# Antibody substitutions against a Streptomyces YwqK family antitoxin

The target is a YwqK family antitoxin from a Streptomyces toxin-antitoxin system, possibly a single domain of the protein. The binding site consists mostly of strands, with some loops, and mixes charged and aromatic side chains.

Target sequence: MKTRIEEDDCDFGDDMLVYHNGEPLTGEVVTRDAEGRMISLVHYVGGITSGPQTHWYADGSKKTEGTVMRGEAVGEWRSWHANGQLSEYTLFSQHGEYMRRQRWDKDGNLTVDKSYTA

The binder is an antibody Fv with this starting sequence: VH: QVQLVQSGAEVRKPGASVTVSCKTSGYTFEDYDLVWVRQAPGQGLEWMGVISLGFHIPYFAQKFKGRVTLTRDTSTSTVFMELSSLRSDDTAIYYCARVSEEPVSGFDYETFDFWGQGTLVTVSS VL: DIVMTQSPLSLPVTPGEAASISCRSSQSLVNKLGDNELDWYLQKPGQSPQLLIYLVSKRLTGVPHRFSGSGSGTEFTLKISRVEAEDVGVYYCMQNHLLPTFGQGTKVEIK

Co-folded model of the target and the binder:
Amino acid sequence: MKTRIEEDDCDFGDDMLVYHNGEPLTGEVVTRDAEGRMISLVHYVGGITSGPQTHWYADGSKKTEGTVMRGEAVGEWRSWHANGQLSEYTLFSQHGEYMRRQRWDKDGNLTVDKSYTA
Amino acid sequence: QVQLVQSGAEVRKPGASVTVSCKTSGYTFEDYDLVWVRQAPGQGLEWMGVISLGFHIPYFAQKFKGRVTLTRDTSTSTVFMELSSLRSDDTAIYYCARVSEEPVSGFDYETFDFWGQGTLVTVSS
Amino acid sequence: DIVMTQSPLSLPVTPGEAASISCRSSQSLVNKLGDNELDWYLQKPGQSPQLLIYLVSKRLTGVPHRFSGSGSGTEFTLKISRVEAEDVGVYYCMQNHLLPTFGQGTKVEIK
């Protein structure tokens, strides 16, 4: 069972690792705004981001979500405008390389569509 | 009116880290991505990475992964680029640039329309 | 990565003469819409780069009409019809078809 840890209880070391109670952190880290609302949930393994990430607007709607493997963005990533419209889709390879990027404006019109594969 | 103002020149020894800031004004900070480009003496321009509005995680050219961190502070409209484990071949002028989207036949084309003044980072023993 | 090769690397000109700079890419820059994703930047002495032309031939607002771009596929040209003293600097082509890469630069100077 992984414990949910507040970001304020974490130590961000000079060695680029995140620590909790003197140990490299494995678990979920919650970030809150000034009003205590959860705006980020980030998974760590051995002090490095690894696993799902979710970020929210203050009203609880999703802002960004995706997966990290050993500090590298992988797979499908999505972001939304504050009005709930999908704003960005990016597909990363297993090695963190762009495969596809798409963007939409607040009205849902596709404005960027770029493929990095043949 | 659009301005990107970078922090001053830095001198470091090999193995150290450096942070270069890029403060923006004259537009809505969150509406535009920022890229980082460097220029070593006697060499051309080299794209390093981008911090995008749609992600909290920036993207880096493979060469710089593991050594570069891009962060932002929305309250001051500032982006920070940290380069660690410095080597002598990291000596360069480092630029930030704004990514603009120009309409083209129903899609937008991304350009680098405004650039910071550049920050010289010198790495020497 | 797409390799961008410029020629010449140094181009001394007499004021009022035309200048022509070539840029070649290691693969086609044509996107699915038929646009060639090639841009031109000028870096004046002691300054940061500035965008001149995007998508081969589209001049950024404020860029003088003496600058013109052409080309398609893998071969592109920037022309300056009558070089002025203020045009001195290093010209870079850049592809934005994949992750951006720049040519080596062409230094234009008054002889």

Residues are numbered sequentially along each chain, not by an antibody scheme. Every structure here is predicted, and every effect reflects a model's scoring of the interface rather than a measurement. Each round modifies the working design, the best one so far.

## Round 1

Problem: Heavy-chain F107T, D108L and E110W in CDR-H3 are combined with light-chain N96Q in CDR-L3. How does the result compare with the start?

Solution: It ranks far lower and is discarded. In the starting design, heavy-chain Phe107 rests against target Leu110 and Asp113, heavy-chain Asp108 pairs backbones with target Thr111, and heavy-chain Glu110 forms salt bridges with target Arg101 and Arg103. Light-chain Asn96 hydrogen-bonds to target Lys114. The variant cannot be placed reliably, so its contacts are unknown. Losing an acid beside the arginines may be costly, but no substitution can be singled out.

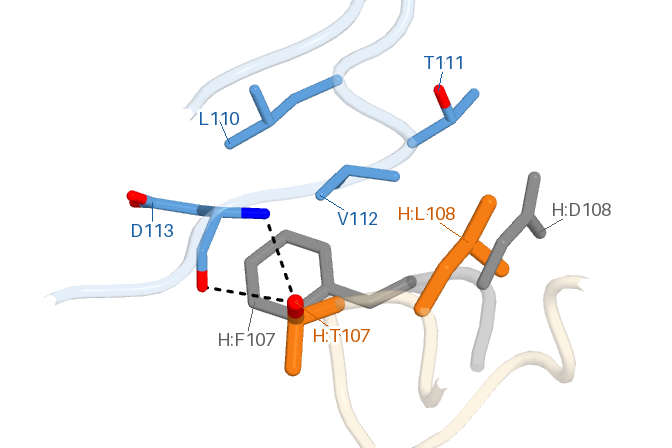
Heavy-chain F107T and D108L near target Leu110, Thr111, Val112 and Asp113, with old side chains in gray, new ones in orange and target residues in blue. Each close-up shows one of several predicted models, with close polar atoms joined by dashes; a bond that most other predictions lack is treated as absent in the text.

## Round 2

Problem: What does light-chain N96S, in CDR-L3, do by itself?

Solution: Computed binding goes down sharply, and the starting design stays. Light-chain Asn96 hydrogen-bonds to target Lys114 through both backbone and side chain. The shorter serine may fill this spot poorly, although the model gives no trustworthy arrangement in which to check.

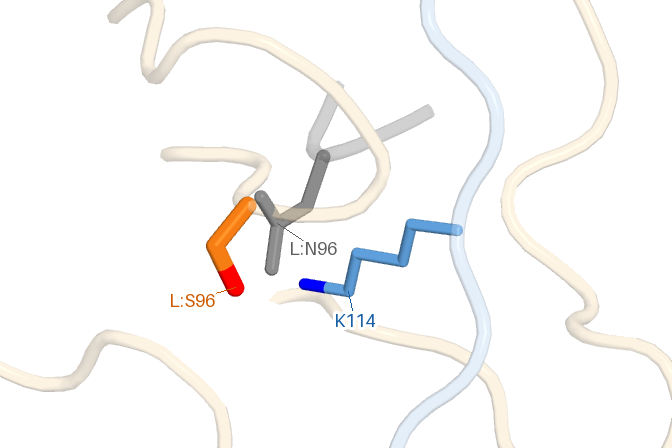
Light-chain N96S beside target Lys114.

## Round 3

Problem: Heavy-chain S52R puts a long, basic side chain in CDR-H2. What follows?

Solution: The variant is predicted to bind more tightly and becomes the working design. Serine only grazes target Glu88 and Arg103. Arginine forms a salt bridge with target Glu88, hydrogen-bonds to Tyr98 and lies against Arg101. Reaching the acid probably outweighs repulsion from the nearby target Arg101 and Arg103.

Elsewhere, heavy-chain Tyr59 gains a hydrogen bond to the target Tyr98 backbone and light-chain Lys32 pairs with target Asp113, while heavy-chain Lys65 loses its bond to target Gly96.

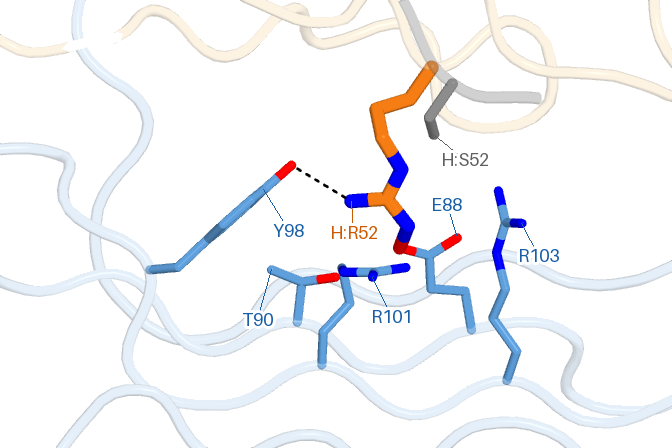
Heavy-chain S52R among target Glu88, Tyr98, Arg101 and Arg103.

## Round 4

Problem: How does heavy-chain H56R, also in CDR-H2, fare?

Solution: It is inferior by the score, so histidine stays. Either side chain packs against target His55, and heavy-chain Ile57 gains contact with target Val68. The arginine finds no salt bridge, but the contacts do not explain the decline.

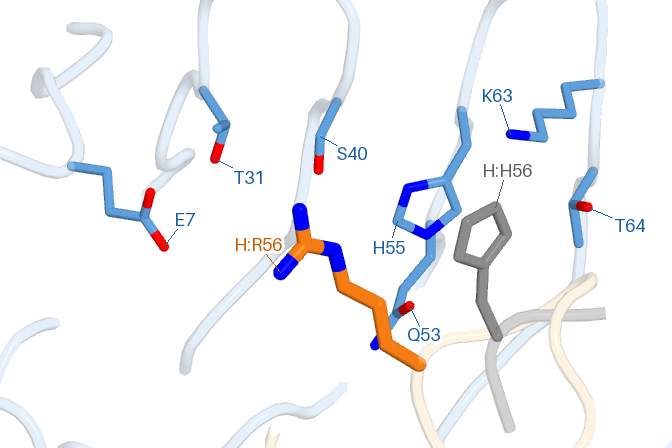
Heavy-chain H56R with target residues including Gln53, His55, Lys63 and Thr64.

## Round 5

Problem: Heavy-chain G54S adds a small polar side chain to CDR-H2. What is the effect?

Solution: The ranking is about the same, and glycine is retained. Glycine lightly brushes target Thr64 and Ser79. Serine extends this faint contact to target Glu88 and Arg103, apparently fitting without adding a firm interaction.

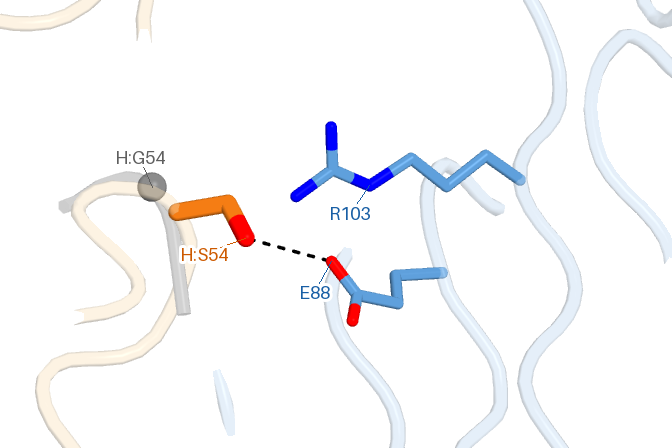
Heavy-chain G54S near target Glu88 and Arg103.

## Round 6

Problem: What happens when light-chain L98K brings a positive charge to CDR-L3?

Solution: Computed binding holds level, and the working design keeps leucine. Both side chains pack against target Tyr116, and lysine adds hydrogen bonds to the backbone of target Ser115 and Thr117. Such bonds near a chain's end may offer little over bonds to water.

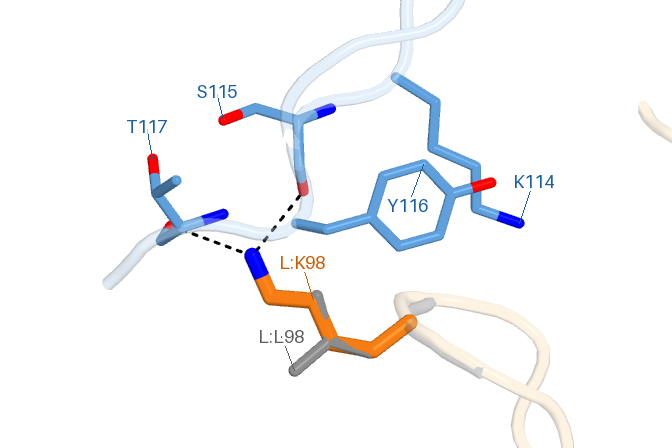
Light-chain L98K alongside target Lys114, Ser115, Tyr116 and Thr117.

## Round 7

Problem: Heavy-chain F55A replaces a CDR-H2 aromatic side chain with a methyl group. Where does it rank?

Solution: It ranks about level and is not adopted. Phenylalanine lies against target Thr64, Trp77, Glu88, Thr90 and Phe92, whereas alanine only bonds through its backbone to Thr64. Heavy-chain Arg52 and Tyr59 also lose their hydrogen bonds to target Tyr98. New packing between heavy-chain Ile57 and target Phe92 may partly compensate. Broad contact does not prove that a side chain is essential.

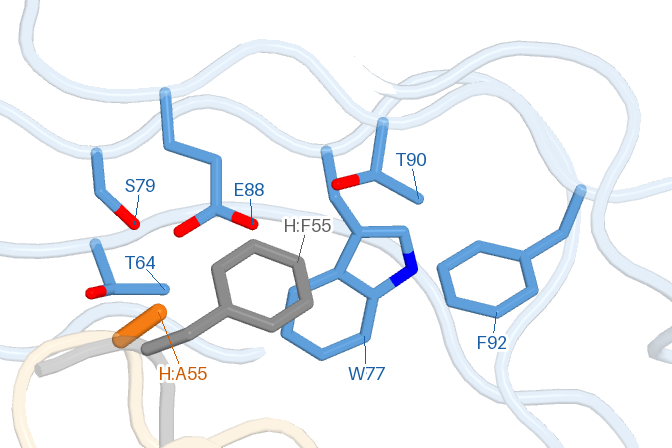
Heavy-chain F55A with target Thr64, Trp77, Ser79, Glu88, Thr90 and Phe92.

## Round 8

Problem: Light-chain L99V shortens a hydrophobic side chain in CDR-L3. How does the design respond?

Solution: The score hardly moves, and leucine stays. Leucine nestles against target Tyr98 and Tyr116, while valine just reaches Tyr116. That packing seems to contribute little.

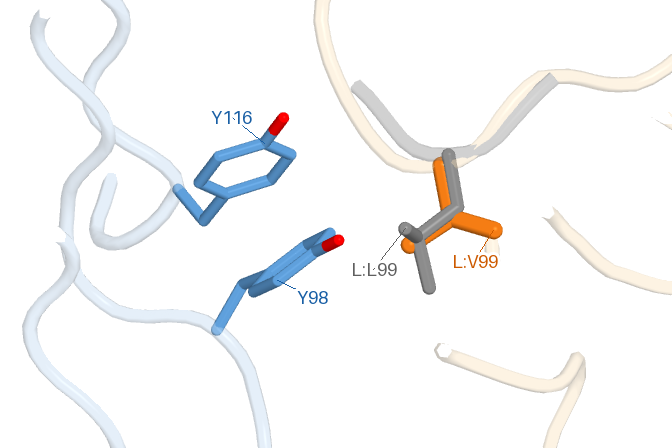
Light-chain L99V near target Tyr98 and Tyr116.

## Round 9

Problem: Heavy-chain R52Y and Y59F in CDR-H2 accompany heavy-chain D108T and E110Q in CDR-H3. What is their joint effect?

Solution: Together they are predicted to destabilize the complex greatly, and all are dropped. In the working design, heavy-chain Arg52 pairs with target Glu88, and heavy-chain Glu110 with target Arg101 and Arg103. Heavy-chain Tyr59 and Asp108 bond to the backbone of target Tyr98 and Thr111, respectively. The variant's placement is too uncertain to interpret. Removing complementary charges is a plausible cause, but the effects cannot be separated.

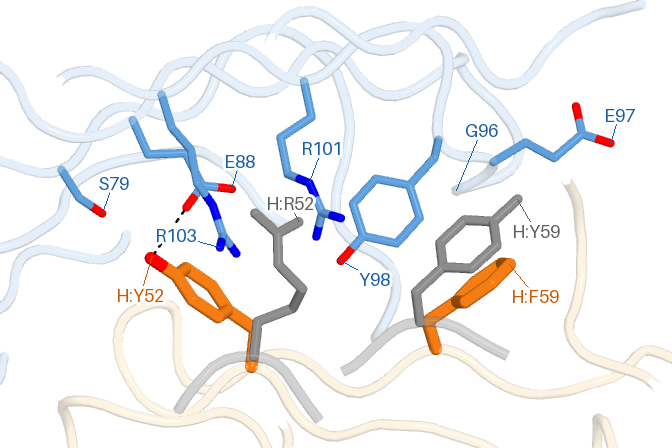
Heavy-chain R52Y and Y59F with target residues including Glu88, Glu97, Tyr98 and Arg101.

## Round 10

Problem: Heavy-chain D33E lengthens an acidic side chain in CDR-H1. What results?

Solution: The variant is predicted to bind more weakly, so aspartate remains. Both acids form a salt bridge with target Arg103, but glutamate also comes close to target Glu88, suggesting repulsion. In addition, heavy-chain Phe55 loses its packing with target Phe92, as does heavy-chain His56 with target His55.

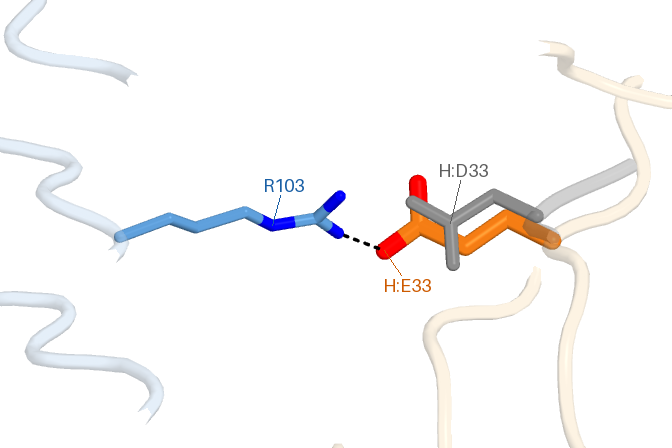
Heavy-chain D33E beside target Arg103.

## Round 11

Problem: Heavy-chain P58T (CDR-H2) and E101Y (CDR-H3) join light-chain L33F (CDR-L1) and L98K (CDR-L3). How does the combination fare?

Solution: It is superior by the score, and all four substitutions enter the working design. Heavy-chain position 58 has no stable target contact before or after. Heavy-chain Tyr101 packs against target Arg103 in place of glutamate's salt bridge, and aromatic rings often suit arginine's flat charged group. Light-chain Phe33 skims target Leu110, where leucine makes no lasting contact. Light-chain Lys98 keeps the packing with target Tyr116 and again bonds to the neighboring backbone.

Heavy-chain Phe55 gains target Arg78 and Ser79 as neighbors but leaves Phe92. The salt bridge from heavy-chain Asp33 to target Arg103 disappears, as does the hydrogen bond from heavy-chain Arg52 to target Tyr98. Light-chain L98K is neutral alone, so the gain probably involves the other substitutions, though none is isolated.

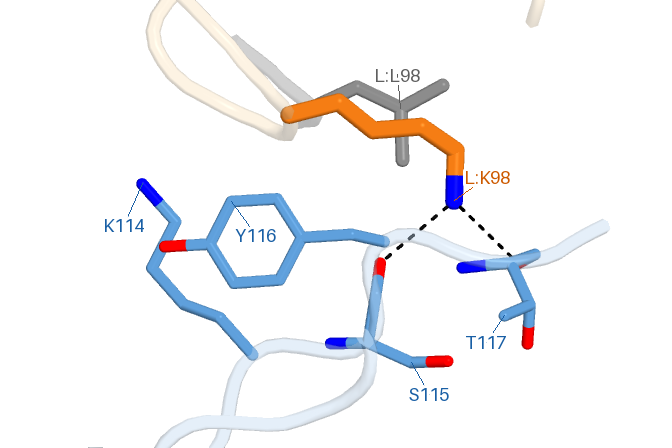
Light-chain L98K with target Lys114, Ser115, Tyr116 and Thr117.

## Round 12

Problem: What comes of heavy-chain H56N (CDR-H2), Y101S and F107W (both CDR-H3), together with light-chain N96Y (CDR-L3)?

Solution: Computed binding goes down steeply, and the set is rejected. Heavy-chain His56, Tyr101 and Phe107 pack against target His55, Arg103 and Thr111, respectively. Of their replacements, asparagine only brushes target Gln53 and His55, while serine and tryptophan hold no consistent contact. Light-chain Tyr96 keeps just the backbone bond to target Lys114.

Other losses include the backbone pairing of heavy-chain Asp108 with target Thr111 and the bond from light-chain Lys98 to target Thr117. The decline may reflect these losses collectively.

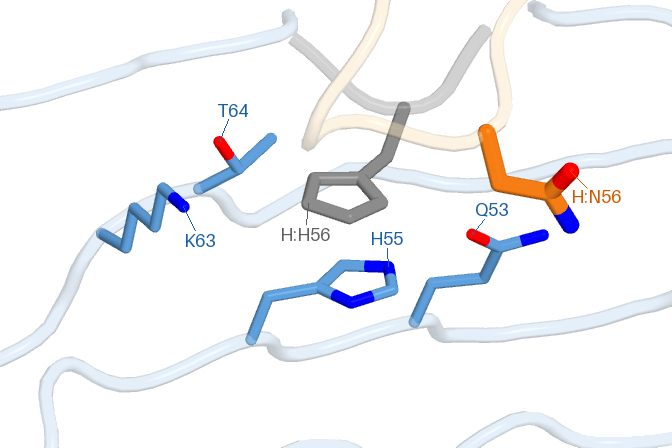
Heavy-chain H56N near target Gln53, His55, Lys63 and Thr64.

## Round 13

Problem: Light-chain D35G removes an acidic side chain from CDR-L1. What does that do?

Solution: It is predicted to stabilize the complex and is carried forward. Neither residue makes steady contact with the target. However, light-chain Phe33 now packs against target Leu110 and Val112, and heavy-chain Tyr101 also reaches that valine. The benefit is probably indirect: glycine's flexibility, or the loss of charge, may let these rings settle onto the hydrophobic patch.

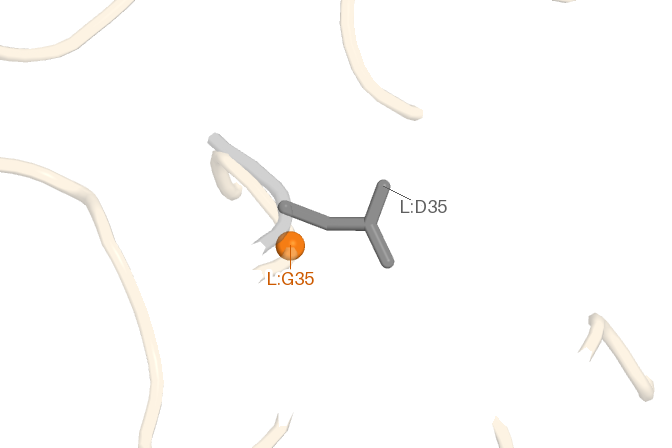
Light-chain D35G, with no target residue close enough to be drawn.

## Round 14

Problem: Heavy-chain R52L exchanges a basic CDR-H2 side chain for a hydrophobic one. How does it compare?

Solution: It is predicted to bind far more weakly, so arginine stays. Leucine loses the salt bridge to target Glu88 and makes only glancing contact with Tyr98 and Arg101. Heavy-chain Asp33 replaces heavy-chain Glu110 as the partner of target Arg101, and heavy-chain Glu30 loses its bridge to target Lys63. With round 3, this suggests that arginine's reach and charge help organize the surrounding salt bridges.

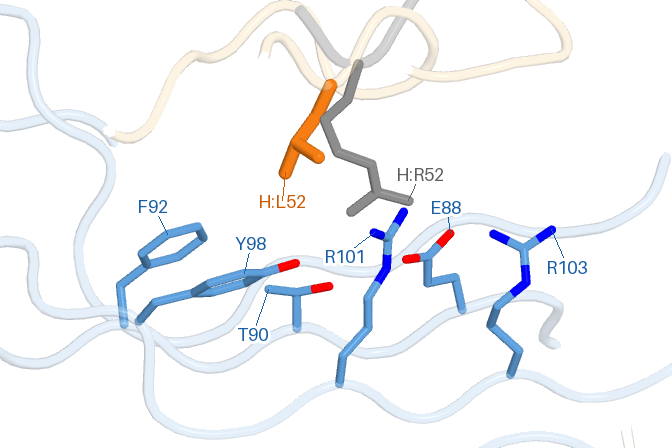
Heavy-chain R52L among target residues including Glu88, Tyr98, Arg101 and Arg103.

## Round 15

Problem: Light-chain N96L places a nonpolar side chain in CDR-L3. What is the outcome?

Solution: Computed binding is essentially unchanged, and asparagine is kept. Leucine preserves the backbone hydrogen bond to target Lys114 but loses the side-chain bond, which therefore appears dispensable. Leucine is close to asparagine in size, whereas the smaller serine ranks far lower in round 2. Shape may matter more than polarity here, although the two rounds start from different designs.

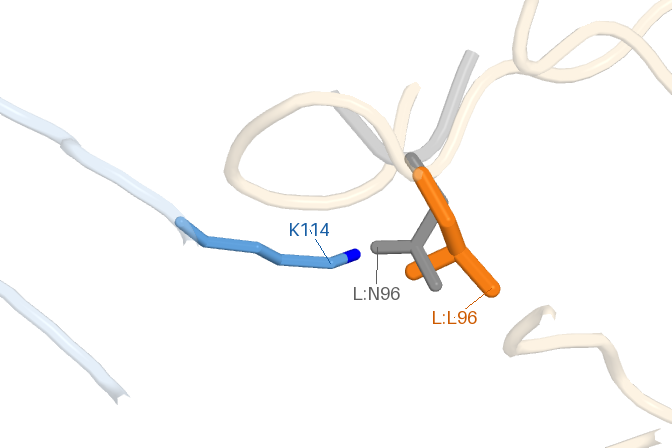
Light-chain N96L beside target Lys114.

## The resulting design

The best design comes from round 13 and ranks far higher than the start, with a confidently predicted interface. It carries heavy-chain S52R, P58T and E101Y, and light-chain L33F, D35G and L98K.

Final sequence: VH: QVQLVQSGAEVRKPGASVTVSCKTSGYTFEDYDLVWVRQAPGQGLEWMGVIRLGFHITYFAQKFKGRVTLTRDTSTSTVFMELSSLRSDDTAIYYCARVSYEPVSGFDYETFDFWGQGTLVTVSS VL: DIVMTQSPLSLPVTPGEAASISCRSSQSLVNKFGGNELDWYLQKPGQSPQLLIYLVSKRLTGVPHRFSGSGSGTEFTLKISRVEAEDVGVYYCMQNHKLPTFGQGTKVEIK

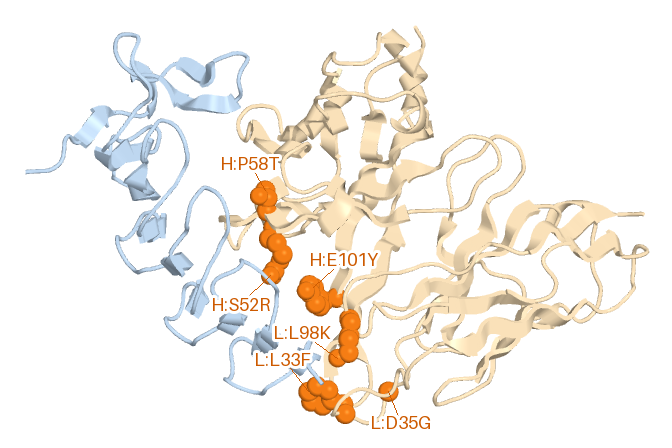
The whole final complex, with the target in pale blue, the binder in pale orange and side chains that differ from the start as orange spheres.

## What this target wants from a binder

The predictions most clearly favor a long, basic side chain at heavy-chain position 52, where arginine reaches target Glu88 and outranks serine and leucine. The best model also pairs heavy-chain Glu110 with target Arg101 and Lys114, heavy-chain Glu30 with target Lys63, and light-chain Lys32 with target Asp113, though none of these is tested alone.

Along target Leu110 to Lys114, the favored design combines aromatic packing with backbone hydrogen bonds. Heavy-chain Tyr101 and light-chain Phe33 supply the rings, apparently helped by light-chain Gly35. Heavy-chain Asp108 and light-chain Asn96 supply the bonds, and leucine serves about as well at the latter position. Heavy-chain positions 54 and 55 and light-chain positions 98 and 99 tolerate the single substitutions tried.

The predictions disfavor serine at light-chain position 96, arginine at heavy-chain position 56, and a longer acid at heavy-chain position 33, near target Glu88. They also disfavor the combinations that replace several CDR-H3 contact residues at once, each of which ranks far lower.